Client: My target is a DUF6894 domain-containing protein from Bradyrhizobium: MPKYFFDHHSNTSIEIDDDGIDLPDVDAARRLALEALGQSVLDGAPRSLMGRLAIEVRDPHGPILRASATVVLEEL

My starting nanobody is: QVQLVETGGGLVQPGGSLRLSCTASGFTFSRRFMTWYRQAPGKQRELVAVIDSDGGPINYTDSVRGRFTISRDNTKNMVYLQMNSLKPEDTAVYYCNVLFGDSWGQGTQVTVSS

A model of the two together, with the target as the first chain:
Amino acid sequence: MPKYFFDHHSNTSIEIDDDGIDLPDVDAARRLALEALGQSVLDGAPRSLMGRLAIEVRDPHGPILRASATVVLEEL
Amino acid sequence: QVQLVETGGGLVQPGGSLRLSCTASGFTFSRRFMTWYRQAPGKQRELVAVIDSDGGPINYTDSVRGRFTISRDNTKNMVYLQMNSLKPEDTAVYYCNVLFGDSWGQGTQVTVSS
Repeated sequence: MPKYFFDHHSNTSIEIDDDGIDLPDVDAARRLALEALGQSVLDGAPRSLMGRLAIEVRDPHGPILRASATVVLEEL
Repeated sequence: QVQLVETGGGLVQPGGSLRLSCTASGFTFSRRFMTWYRQAPGKQRELVAVIDSDGGPINYTDSVRGRFTISRDNTKNMVYLQMNSLKPEDTAVYYCNVLFGDSWGQGTQVTVSS
């Protein structure tokens, strides 16, 4: 089963995934990247983390996809 | 605030079994993927198992596959790790967490020795 690595990027840090997760295929990795992105937004909310958040997925051959979001808070 | 409390560790002989429990609070447990990690003395923390929000195990690290089972009870906000056929190499402090979380509990010590 292929191993995939999920690196977390934000304005304040890059957290490299040294552990990885064995998943059956890239479809599973894509879905987990979207879940991880949502989790990053939730984890950032107490710290008012703004701007670009991204999950970069790597397999043994290198980066294969990137899921990103931009968090903007506007005063009205 | 995320709080995680691990229990169920102990001293066990090789070939024995333990069931670890994790009580979680401070987040919407039923919507989060959960993990077990372990850290042996002098080593980096390593991922052991991942379970999705619906209770489907996603994966296990190779060294525990077929011996360990992750499960959850969303009504109790609990995650479990059933550990069978324990080996001395499984000796570590075990931690639960949300997948990719950065808040950690105290962990629970598992010691496998004769």

Where is the site?

Consultant: It spans the target's helical L32, E35, A36, Q39 and D43, strand residues F6, H8 and E15, and loop residues M1 and D17 through L23. Numbering is sequential along each chain, not by an antibody scheme. All structures and binding outcomes here are computed, not measured. The starting nanobody has no reliably predicted pose.

Client: The first step is F33K + D102N. How does it rank against the start?

Consultant: Far above it in predicted binding. A defined pose appears: K33 in CDR1 rests against target L32 and forms a salt bridge with E35, while N102 in CDR3 hydrogen-bonds to target E15. Adding a positive charge and removing a negative one plausibly suits this acidic surface, though this step cannot divide the credit. This becomes the parent sequence.

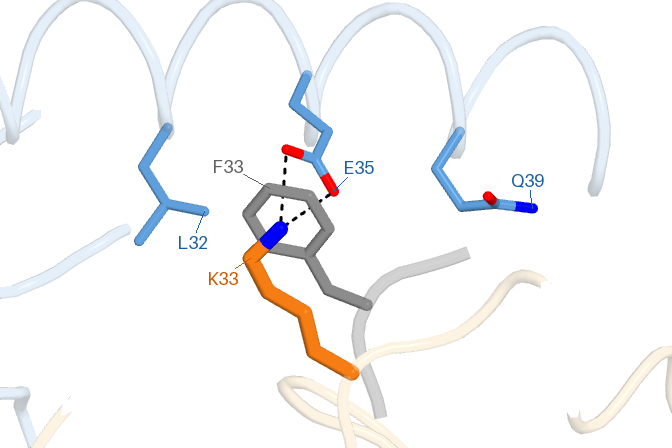
F33K beside target L32, E35 and Q39, with the old side chain gray, the new one orange and target residues blue. These views use one predicted model apiece and draw its polar contacts as dashes; the text counts only contacts that most of the models share.

Client: Does R32N leave affinity intact?

Consultant: No, predicted affinity drops. R32 in CDR1 lies against target Q39 and pairs with D43; the shorter, neutral asparagine only grazes Q39. The binder's Q44 and N102 also lose their hydrogen bonds to the target. R32 stays.

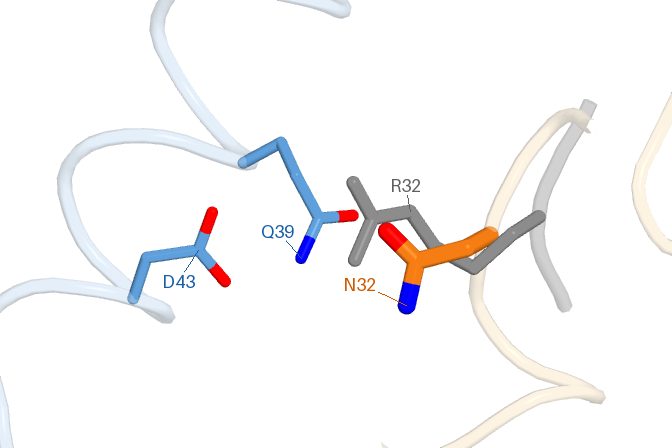
R32N with target Q39 and D43.

Client: Does G56D give better affinity than the parent sequence?

Consultant: No, predicted affinity is about equal. Neither residue makes a lasting target contact from this CDR2 position. Binder Q44 loses its hydrogen bond to the target's D18 backbone, apparently at little cost. The edit is not carried forward.

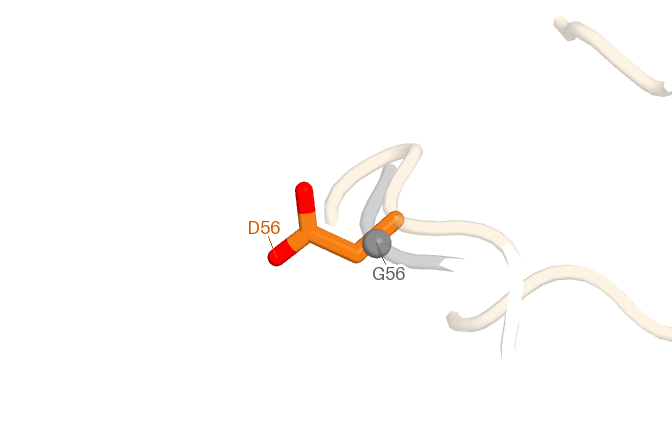
G56D, with no target residue near enough to draw.

Client: What does L99Y do to the bound state?

Consultant: It greatly destabilises it in the model. L99 in CDR3 nestles against target L32, whereas the tyrosine variant has no dependable pose. A bigger ring with a polar tip may fit this hydrophobic spot poorly.

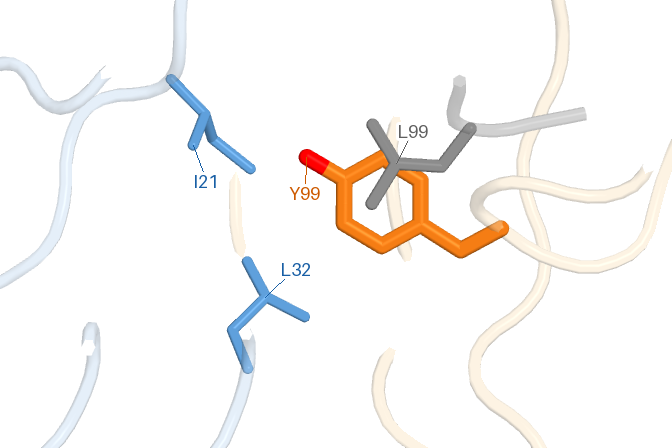
L99Y with target I21 and L32.

Client: Should F100Y keep, gain or lose binding?

Consultant: It is expected to lose binding. Both rings contact target F6, H8, L32 and A36 from CDR3, but the pose moves. Binder R32 trades its D43 salt bridge for a hydrogen bond to Q39, binder L47 replaces Y37 against target D19, and Q44 loses its backbone bond. The added hydroxyl may be hard to accommodate.

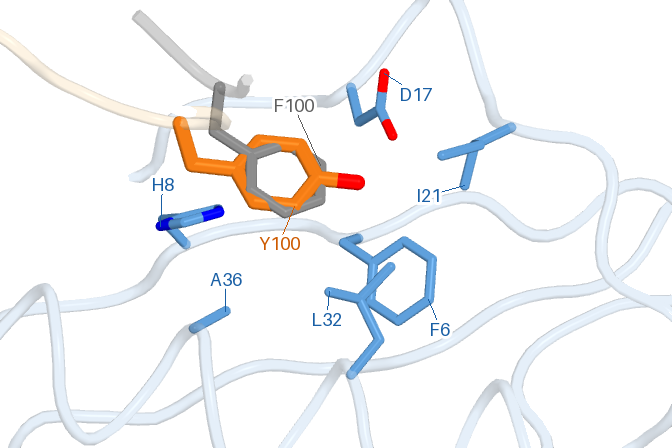
F100Y with target F6, H8, D17, I21, L32 and A36.

Client: Where does P57V rank?

Consultant: Above the parent sequence in predicted binding, so it takes over that role. Neither proline nor valine touches the target consistently, so contacts do not explain the gain. Removing proline might let CDR2 settle differently.

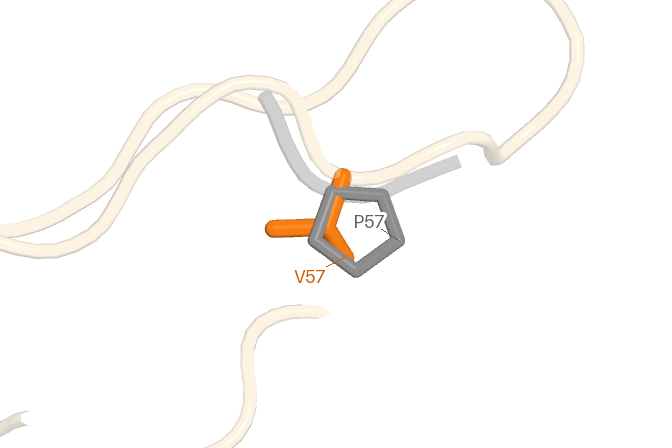
P57V, with no target residue within drawing range.

Client: Is affinity preserved with V50W?

Consultant: No, predicted affinity falls sharply. Both residues meet target I21 from CDR2, and binder L47 and L99 now touch I21 too. Tryptophan may crowd the interface, although the contacts show no clear cause. More contact need not mean a better fit.

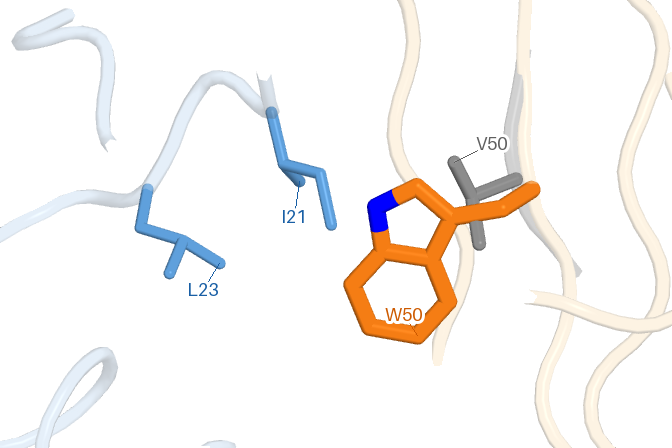
V50W with target I21 and L23.

Client: Does K33Q improve affinity?

Consultant: No, modelled affinity is much poorer. Lysine lies along target L32 and pairs with E35; with glutamine, no trustworthy pose emerges. Glutamine is fairly long but neutral, suggesting that the charge matters.

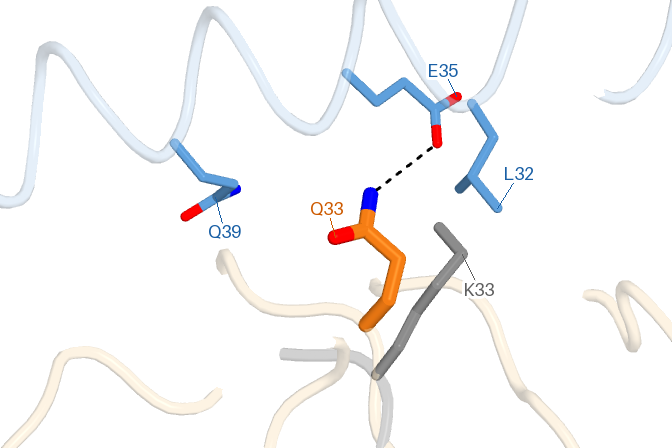
K33Q with target L32, E35 and Q39.

Client: How does F100H affect the bound state?

Consultant: It is predicted to be strongly destabilised. Phenylalanine covers target F6, H8, L32 and A36, but the histidine variant cannot be placed with confidence. A smaller, polar ring seems a poor match for this largely hydrophobic patch.

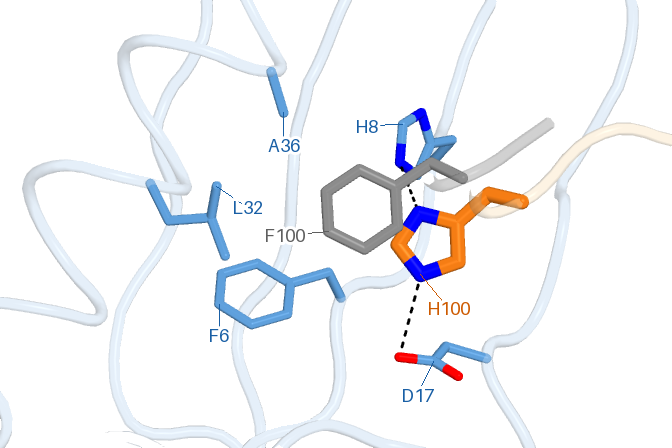
F100H with target F6, H8, D17, L32 and A36.

Client: Would F100R keep, gain or lose binding?

Consultant: It is predicted to lose a great deal. Phenylalanine's contacts with that same patch give way to an uncertain pose. Even on an acidic target, positive charge probably needs a well-placed partner.

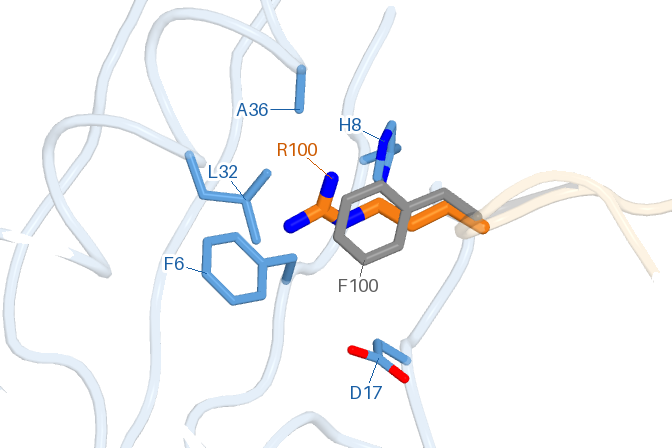
F100R laid onto the earlier design's pose, with target F6, H8, D17, L32 and A36.

Client: How does K33H compare with the parent sequence?

Consultant: It ranks far below in predicted binding. Histidine hydrogen-bonds to target E35, but lysine's salt bridge and its contact with L32 are gone. A shorter, mostly neutral side chain apparently cannot substitute.

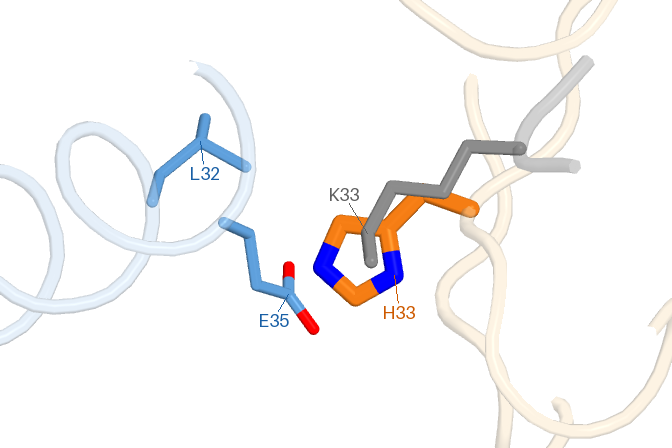
K33H with target L32 and E35.

Client: Does N59S leave affinity unchanged?

Consultant: No, predicted affinity actually increases. Serine keeps asparagine's hydrogen bond from CDR2 to the target's D22 backbone. Binder D62 gains a hydrogen bond to the target's M1 backbone, and R65 settles against M1. Binder L99 picks up target I21, while F100 leaves L32. The smaller residue may let this edge sit closer. This is the new parent sequence.

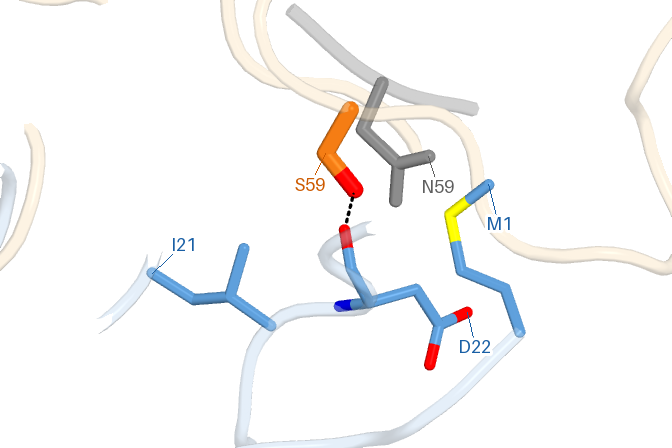
N59S with target M1, I21 and D22.

Client: Is affinity any better with I58T?

Consultant: No, it is predicted to be far poorer. I58 only brushes target D22 and L23, and threonine holds no contact. Binder Q44, S59 and D62 all lose their hydrogen bonds to the target backbone, although L47 gains target I21 and F100 regains L32. Isoleucine may help hold CDR2 in position.

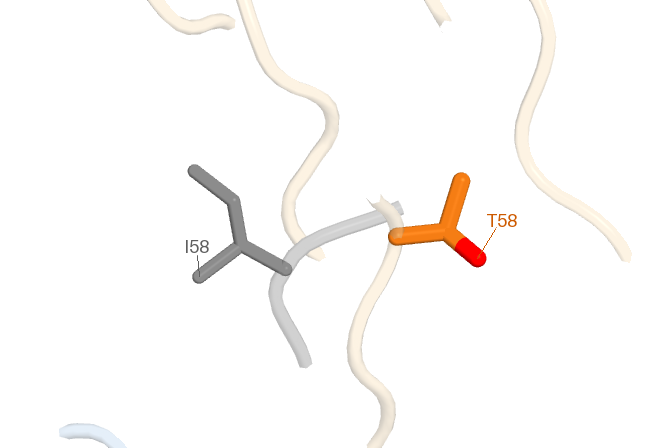
I58T, with the old binder laid onto the new pose and no target residue close enough to draw.

Client: What is the impact of K33F on the bound state?

Consultant: It is heavily destabilised in the model. The original phenylalanine touches target R31, L32 and E35 and hydrogen-bonds to E35 through backbone, but cannot form lysine's salt bridge. The pose shifts: binder R32 loses D43 and Y37 loses D19. New contacts, including a salt bridge from binder D52 to target R31, do not compensate. Since N102 is still present, this supports a contribution from K33 itself in the first step.

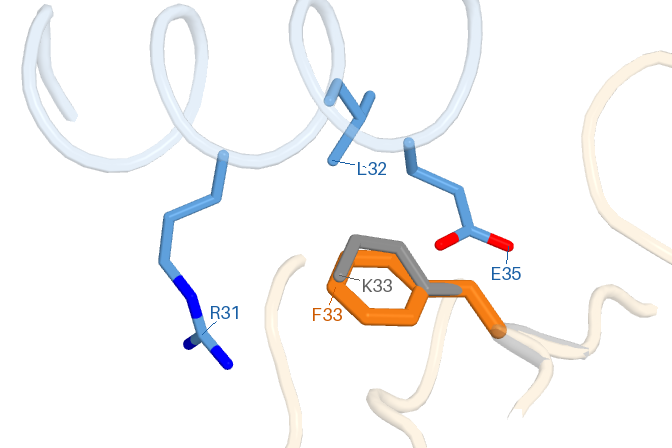
K33F, with the old binder laid onto the new pose, beside target R31, L32 and E35.

Client: Is F100N likely to keep, gain or lose binding?

Consultant: A large loss is expected. F100 now sits against target F6, H8, I21 and A36, and with asparagine no convincing pose remains. A small amide probably cannot cover that surface.

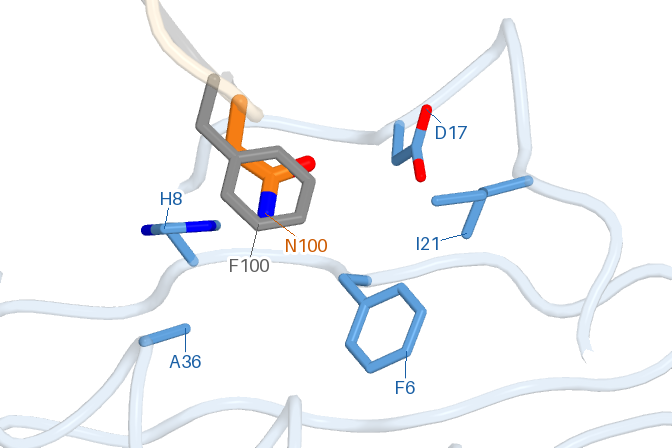
F100N with target F6, H8, D17, I21 and A36.

Client: Where does R32G rank?

Consultant: Below the parent sequence in predicted binding. Glycine gives up arginine's contact with target Q39 and its salt bridge to D43. As with asparagine, lost reach and charge are the likely reasons.

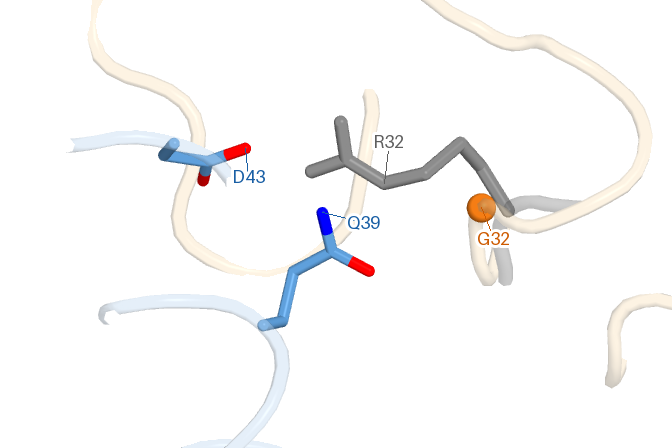
R32G with target Q39 and D43.

Client: Which design is best overall?

Consultant: The one carrying F33K + P57V + N59S + D102N, with a confidently modelled interface and far better predicted binding than the start: QVQLVETGGGLVQPGGSLRLSCTASGFTFSRRKMTWYRQAPGKQRELVAVIDSDGGVISYTDSVRGRFTISRDNTKNMVYLQMNSLKPEDTAVYYCNVLFGNSWGQGTQVTVSS

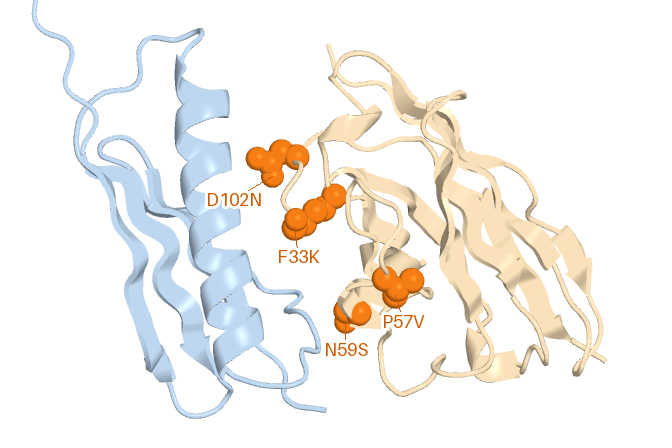
The final complex, with the target pale blue, the binder pale orange and side chains differing from the start as orange spheres.

Client: What does this target want from a binder?

Consultant: The predictions favor long, positive side chains at binder positions 32 and 33, reaching target D43 and E35. Beside them, they favor phenylalanine at 100 against target F6, H8, I21 and A36, and leucine at 99 against I21. In CDR2, they prefer V50, V57, I58 and a small hydrogen-bonding serine at 59.

N102 bonds to target E15, and the binder's framework completes the interface: Y37 and R45 meet target D19, Q44 meets D18, and D62 and R65 meet M1. These roles are not tested individually, and D62 sits near the like-charged target D22.

The predictions argue against losing the charge at 32 or 33, adding polarity at 100, placing bulky aromatics at 50 or 99, or putting threonine at 58.